Scientist: The target is S-adenosyl-L-homocysteine hydrolase from Sphingomonadales, possibly a single domain of it: MLSATPAAAQTEVESATQLRRLDMMLMVTSLRCRFGSDNFQAGYEAFKRRHAATLRTAAEQALADMTRRMGRKSAIHAFDRLSTGMANSYGLGHPQLGCAELKQAAEHLLTIDGRPALVAAANSLLDGGDGATLLAQR

The starting binder is a nanobody: EVQLVESGGGLVQTGDSLRLSCAASGSDIALYTSAWFRQAPGKQRELVARVLTEGFAIYADFAKVRFTISRDTAKQTVYLQMSSLRPEDTAVYYCAVSRRGTEYWGQGTQVTVSS

The two are predicted to dock like this:
Amino acid sequence: MLSATPAAAQTEVESATQLRRLDMMLMVTSLRCRFGSDNFQAGYEAFKRRHAATLRTAAEQALADMTRRMGRKSAIHAFDRLSTGMANSYGLGHPQLGCAELKQAAEHLLTIDGRPALVAAANSLLDGGDGATLLAQR
Amino acid sequence: EVQLVESGGGLVQTGDSLRLSCAASGSDIALYTSAWFRQAPGKQRELVARVLTEGFAIYADFAKVRFTISRDTAKQTVYLQMSSLRPEDTAVYYCAVSRRGTEYWGQGTQVTVSS
């Protein structure tokens, strides 16, 4: 019998979601940055290899949680919509980090050990994606 | 609630160095991503440098060689050391910190680099 407190389970799902978002953000921005001197596709592929087990577990946890809440067929569609949403959010680039900065970030991520540290980095790199620049522009 | 106050700006000549300071109060900046942005007249605000919560620094291309971001969590201060300043560095420089989608900004400090 598997038993977890609701708060602990939500924390694991929130962390898994942030890791999925990090992976998707790097994938989308690496494609956008593939032309020019700041191409970091090799860095993104190295990041995926370095953290393969952690990223796979996070994706499985996110899908399992969605399956529990809405059934498997609906969860697969919701998971695909999350992937499409991230592609739309970052398809025009990261709102604060250009290709040079993202290349630096991808290289830094290779040095990180363990899921908690990777989640902390994801939170830092995903923070300000939608809102961090708005005060400056007003 | 975090309050940020920038200082150290001013009028300098091409080639000069300048150190900007951002004094933080109200929370421990070790928990935050810290950054410097700049905004020149008529232009959009742009990132200069960012330091992640664990201390890794990320720089815009124009800043990589000439600028250094750092922080002193004991003094609750974020710094931007600028060297080899150029007229195109003229801007209002803003300090910002962010955590979990919440961000705080200072009022900015003017840096003017004369030819």

Where is the site?

Colleague: It includes the target's helical residues Glu101, Gln104, Ala105, His108, Ser124 and Leu125, and its loop residues Gln96, Leu97 and Asp127. Numbering runs sequentially along each chain, with no antibody scheme. All structures and outcomes here are computed, not measured experimentally. Each round builds on the working design, the best so far, beginning with a nanobody that has no reliable predicted pose.

Scientist: What does the binder's Ser98 to Lys do in CDR3?

Colleague: The predicted effect is neutral. The model now places the binder, with Lys98 against target Asp127, but this brings no overall advantage, so serine stays.

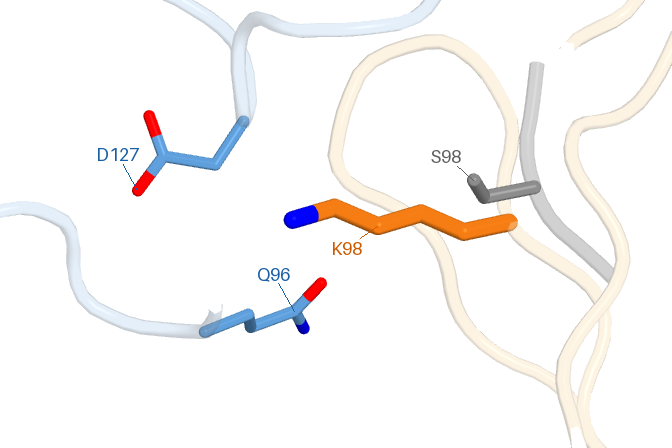
Ser98 to Lys near target Gln96 and Asp127, with the old side chain gray, the new one orange and target residues blue. Each close-up shows one of several predicted models, with close polar atoms joined by dashes; the description keeps to bonds found in a majority of the models.

Scientist: And Tyr59 to Glu, in CDR2?

Colleague: That is a poorer predicted binder, and tyrosine stays. An aromatic ring gives way to a negative charge, but neither version has a dependable pose, so contacts cannot explain the result.

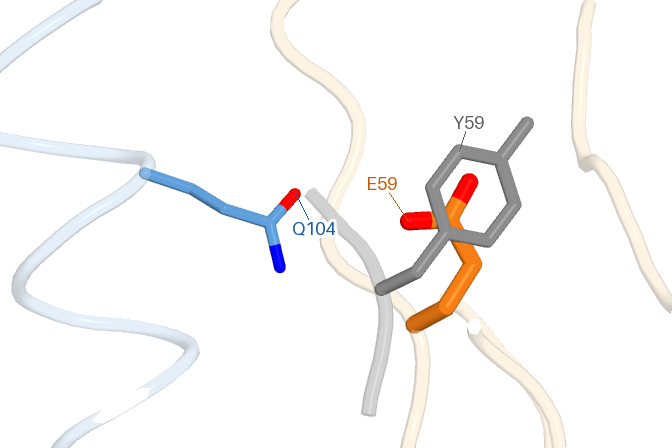
Tyr59 to Glu, with target Gln104.

Scientist: What about Leu31 to Asp, in CDR1?

Colleague: The predicted effect is positive, and this becomes the working design. The binder now has a defined pose, although Asp31 makes no consistent target contact. Replacing a possibly exposed hydrophobic group with a charged one may help indirectly.

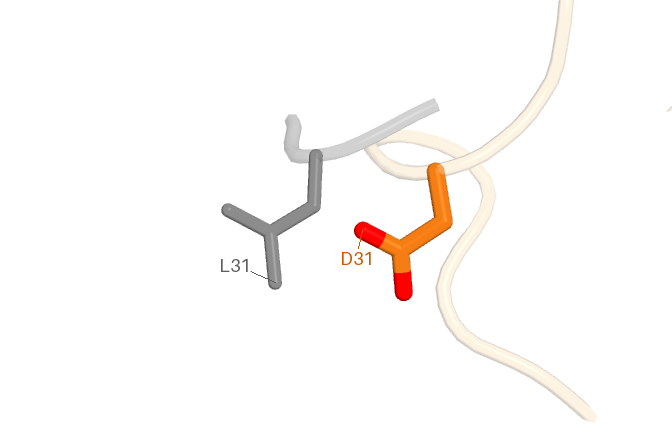
Leu31 to Asp, with no target residue near enough to draw.

Scientist: Staying in CDR1, what happens with Thr33 to Ser?

Colleague: Predicted binding is essentially unchanged, so threonine remains. Thr33 grazes target Ser124 and Asp127, while serine, a methyl group smaller, grazes only Ser124. Binder Arg50 also loses its packing against target Gln96 and Leu97, as does binder Leu52 against target Leu125, without evident cost.

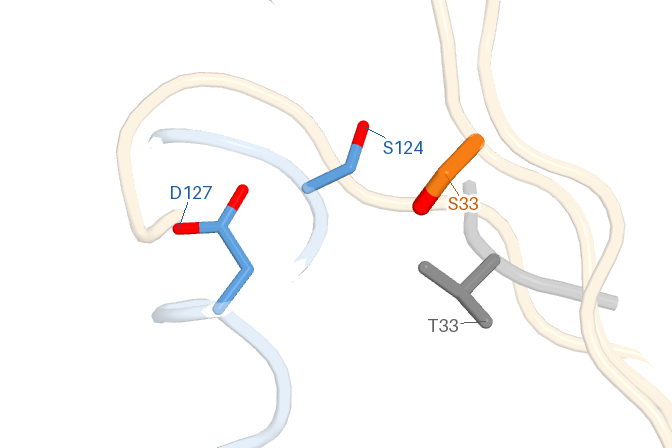
Thr33 to Ser, with target Ser124 and Asp127.

Scientist: How does Ser98 to Gly fare in CDR3?

Colleague: It is predicted to destabilize the complex and is dropped. In the working design, Ser98 hydrogen-bonds to target Gln96; with glycine, the pose becomes uncertain. Losing the side chain, loosening the loop or both could be responsible.

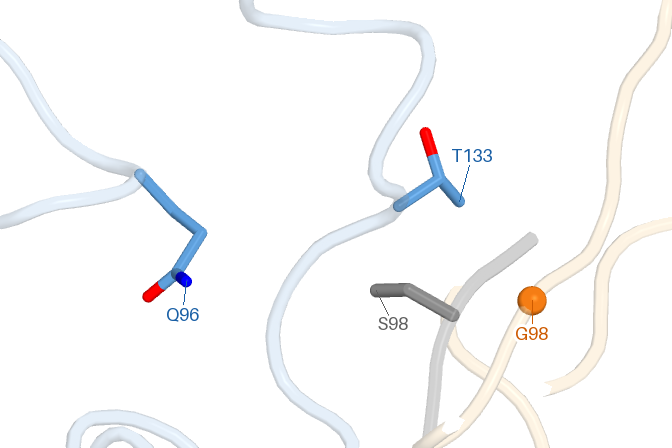
Ser98 to Gly, with target Gln96 and Thr133.

Scientist: And the binder's Gly101 to Lys, in the same loop?

Colleague: The predicted effect is negative, so glycine stays. Gly101 lightly contacts target Asp127 and Gly128, whereas the lysine variant cannot be placed reliably. A positive charge near aspartate sounds attractive, but there may be no room for a long side chain.

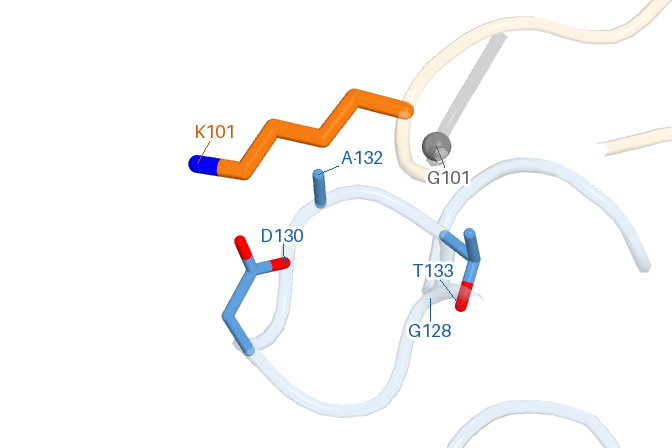
Gly101 to Lys laid onto the earlier pose, with target Gly128, Asp130, Ala132 and Thr133.

Scientist: What about Gly101 to His?

Colleague: This too is a poorer predicted binder and is set aside. Glycine's light contacts again give way to an uncertain pose. Two different side chains faring alike suggests that this position needs glycine's small size or backbone freedom.

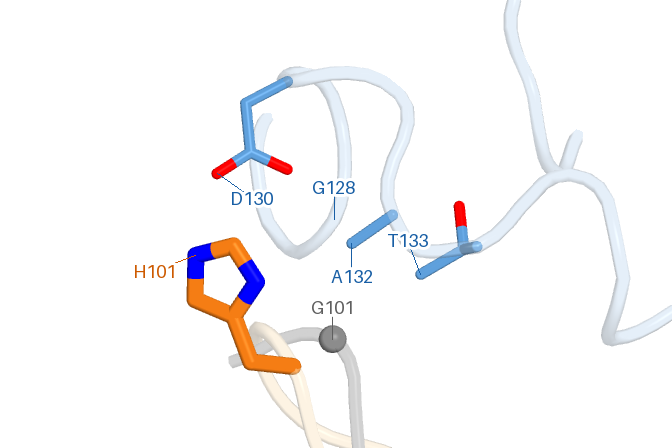
Gly101 to His laid onto the earlier pose, with target Gly128, Asp130, Ala132 and Thr133.

Scientist: The next round pairs Arg50 to Tyr in CDR2 with Arg100 to Asn in CDR3. What follows?

Colleague: Together they are predicted to destabilize the complex severely, and neither is kept. Arg50 lies against target Gln96 and Leu97 and hydrogen-bonds to the Gln96 backbone, while Arg100 bonds through its own backbone to target Asp127. The variant loses both positive charges and has no convincing pose, but the blame cannot be assigned to either mutation alone.

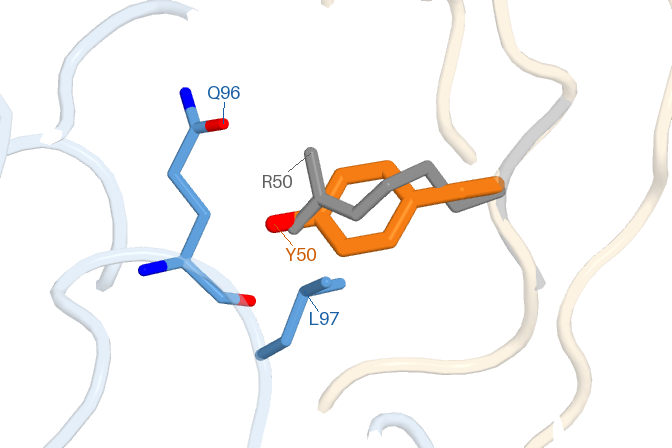
Arg50 to Tyr laid onto the earlier pose, with target Gln96 and Leu97.

Scientist: What does Glu54 to Asp do in CDR2?

Colleague: It is predicted to stabilize the complex and joins the working design. Glu54 rests against target Ala121, whereas Asp54 hydrogen-bonds to target His108. The charge is the same, so the shorter side chain probably positions the carboxylate better. Elsewhere, binder Thr33 gains a hydrogen bond to target Ser124 and binder Ile58 gains packing against target Gln104 and Ala105, while binder Arg50 loses its packing against target Gln96.

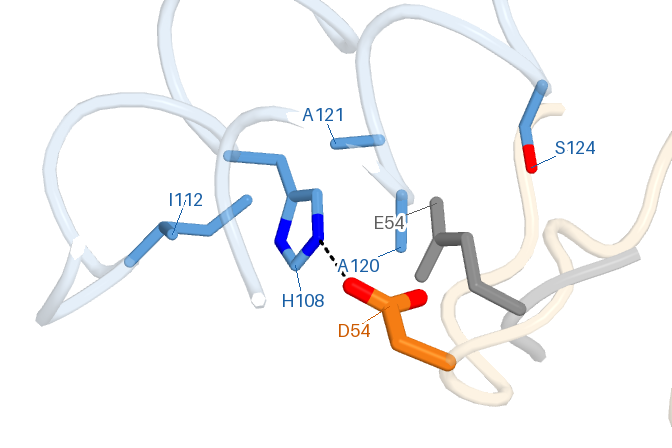
Glu54 to Asp, with target His108, Ile112, Ala120, Ala121 and Ser124.

Scientist: And Ile58 to Met, also in CDR2?

Colleague: The predicted effect is negative, and methionine is rejected. Isoleucine sits against target Glu101, Gln104 and Ala105; methionine trades Gln104 for target Leu125, and the pose shifts. Binder Phe56 now meets target Gln104, and binder Glu103 meets target Leu134. The longer, more flexible side chain may seat the binder less well despite these new contacts.

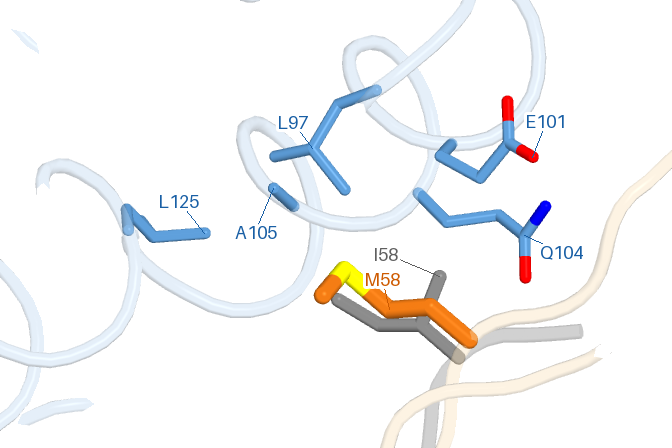
Ile58 to Met, with target Leu97, Glu101, Gln104, Ala105 and Leu125.

Scientist: What about Phe56 to Val in CDR2, together with Arg100 to Ile in CDR3?

Colleague: The pair gives a far poorer predicted binder and is discarded. Beforehand, Phe56 leans on target His108 and Arg100 has no persistent contact; afterward, no trustworthy pose emerges. Losing the aromatic ring against histidine is a plausible cause, but this round cannot separate the two mutations.

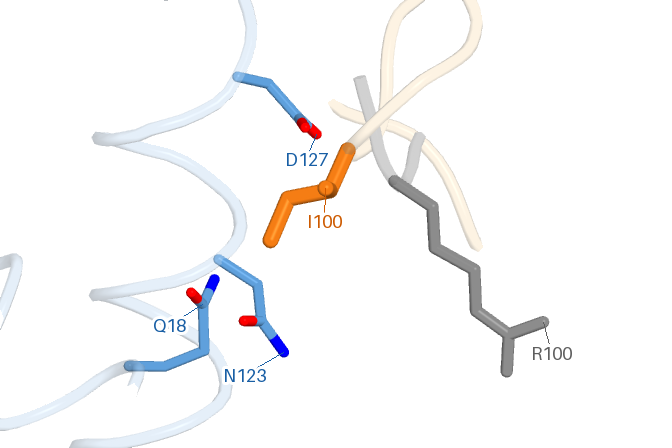
Arg100 to Ile laid onto the earlier pose, with target Gln18, Asn123 and Asp127.

Scientist: How does Ile58 to Leu fare?

Colleague: It makes a better predicted binder and is carried forward. Leucine meets the same target residues, Glu101, Gln104 and Ala105, and binder Thr33 actually loses its hydrogen bond to target Ser124. The contacts alone do not explain the gain, though moving the side chain's branch point may improve its fit against the helix.

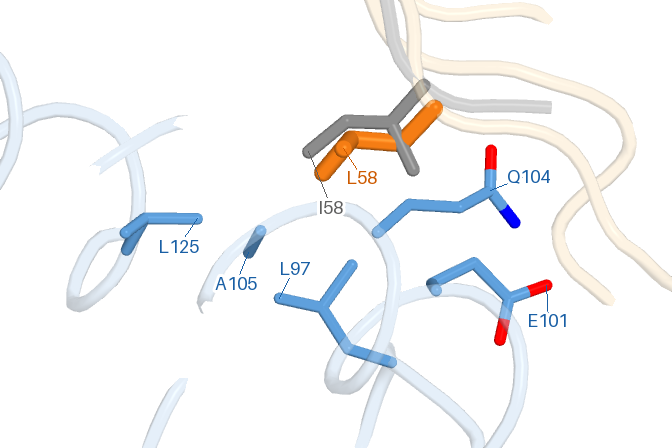
Ile58 to Leu, with target Leu97, Glu101, Gln104, Ala105 and Leu125.

Scientist: And Leu58 to His?

Colleague: The predicted effect is strongly negative, so leucine stays. Its packing against target Glu101, Gln104 and Ala105 gives way to an unresolved pose. Even glutamate and glutamine have nonpolar stems, and this patch seems to prefer a branched aliphatic group to either a polar ring or unbranched methionine.

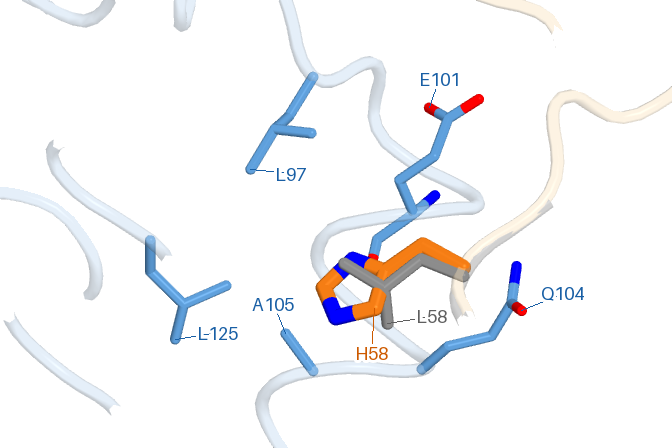
Leu58 to His laid onto the earlier pose, with target Leu97, Glu101, Gln104, Ala105 and Leu125.

Scientist: What happens with Leu52 to Arg, in CDR2?

Colleague: It is predicted to destabilize the complex greatly and is not adopted. Leu52 nestles against target Ser124 and Leu125, while the arginine variant has no settled placement. A long, charged side chain is probably costly to bury in that space.

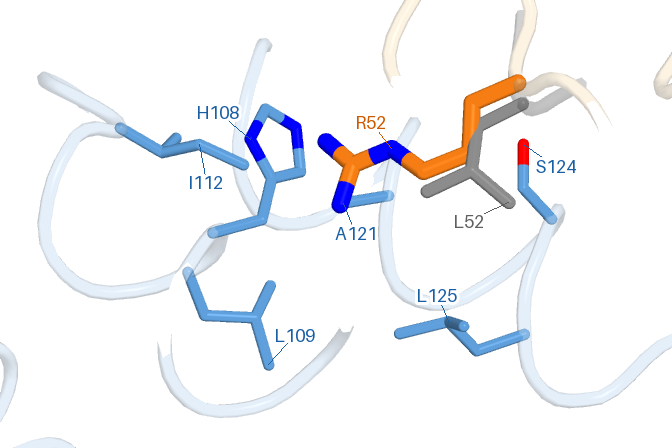
Leu52 to Arg laid onto the earlier pose, with target His108, Leu109, Ile112, Ala121, Ser124 and Leu125.

Scientist: Back in CDR3, what about Ser98 to Arg?

Colleague: There is no appreciable predicted change, and serine remains. Ser98 by now hydrogen-bonds to target Asp127. Arginine bonds to that residue's backbone instead, and binder Gly101 loses its own backbone bond to Asp127. The gain and losses may roughly cancel.

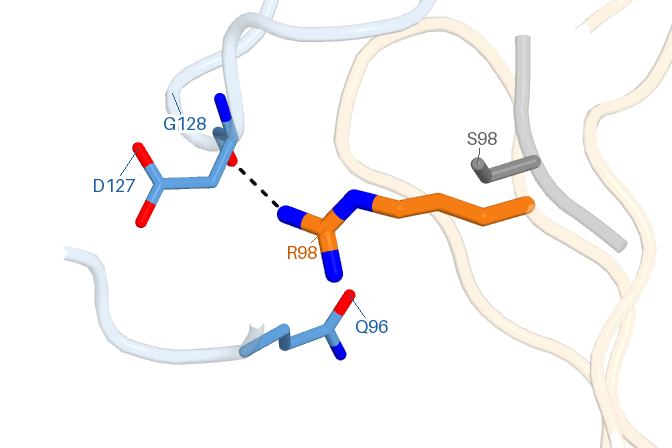
Ser98 to Arg, with target Gln96, Asp127 and Gly128.

Scientist: And Arg50 to Ser, in CDR2?

Colleague: A poorer predicted binder results, so arginine is retained. Arg50 hydrogen-bonds to target Gln96 and lies against target Leu97, while serine holds no lasting contact. The pose shifts, bringing binder Leu58 against target Leu97 and breaking the hydrogen bond from binder Glu103 to target Gln96. Arginine's reach and polar tip both seem useful here.

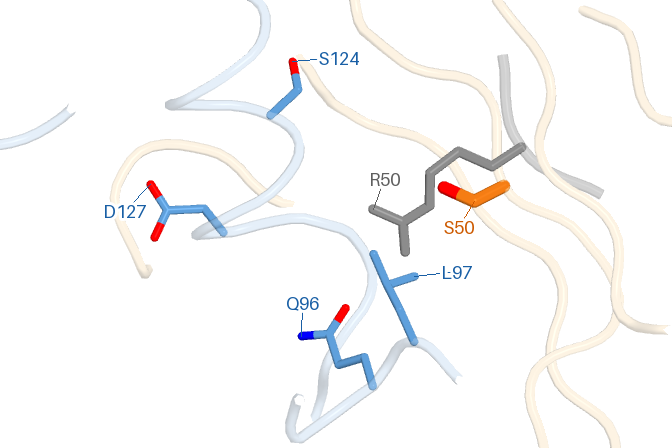
Arg50 to Ser, with target Gln96, Leu97, Ser124 and Asp127.

Scientist: What about Ser34 to Ala in CDR1, together with Arg100 to His in CDR3?

Colleague: Their joint predicted effect is positive, and both enter the working design. Neither residue at position 34 contacts the target consistently. Arg100 only brushes target Asp127, whereas His100 makes a backbone hydrogen bond to it. Binder Thr33 also regains its bond to target Ser124, and binder Leu58 adds packing against target Leu97. The loops may sit better, but neither mutation can take the credit alone.

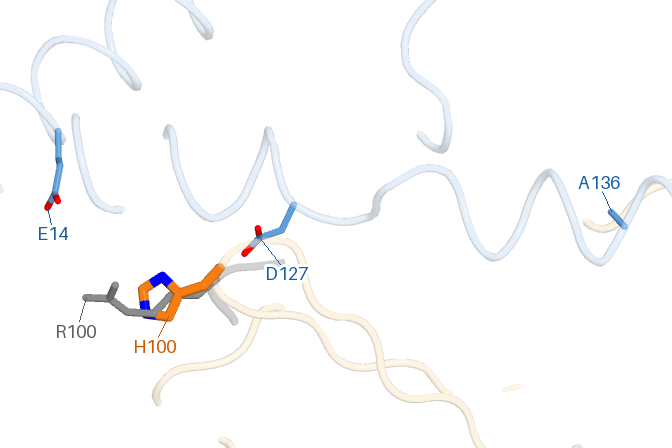
Arg100 to His, with target Glu14, Asp127 and Ala136.

Scientist: Which design is best overall?

Colleague: The one carrying Leu31 to Asp, Ser34 to Ala, Glu54 to Asp, Ile58 to Leu and Arg100 to His. It is a far better predicted binder than the start, with a confidently modelled interface. Its sequence is: EVQLVESGGGLVQTGDSLRLSCAASGSDIADYTAAWFRQAPGKQRELVARVLTDGFALYADFAKVRFTISRDTAKQTVYLQMSSLRPEDTAVYYCAVSRHGTEYWGQGTQVTVSS

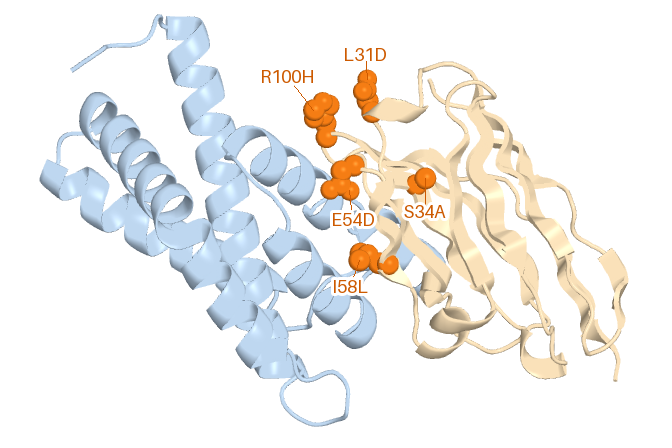
The whole final complex, with the target pale blue, the binder pale orange and side chains that differ from the start as orange spheres.

Scientist: So what does this target want from a binder?

Colleague: The predictions favor a CDR2 with branched hydrophobic side chains: Leu52 against target Ser124 and Leu125, and Leu58 against target Leu97, Glu101, Gln104 and Ala105. They favor a short acid at binder position 54 for target His108, which also meets the aromatic ring of binder Phe56. The long Arg50 reaches target Gln96 and Leu97 and the backbones of target Ser124 and Asp127.

In CDR3, they favor hydrogen bonds from the backbones of His100 and Gly101 to target Asp127, with glycine preferred at 101. Binder position 98 tolerates serine, lysine or arginine. Binder Thr53 and Glu103 bond to target Ser124 and Gln96 respectively, though no mutation tests them.

The predictions argue against arginine at binder position 52, histidine or methionine at 58, serine at 50, glutamate at 59, glycine at 98 and bulk at 101. At 54 and 58, they favor keeping the chemistry and adjusting side-chain length or branching.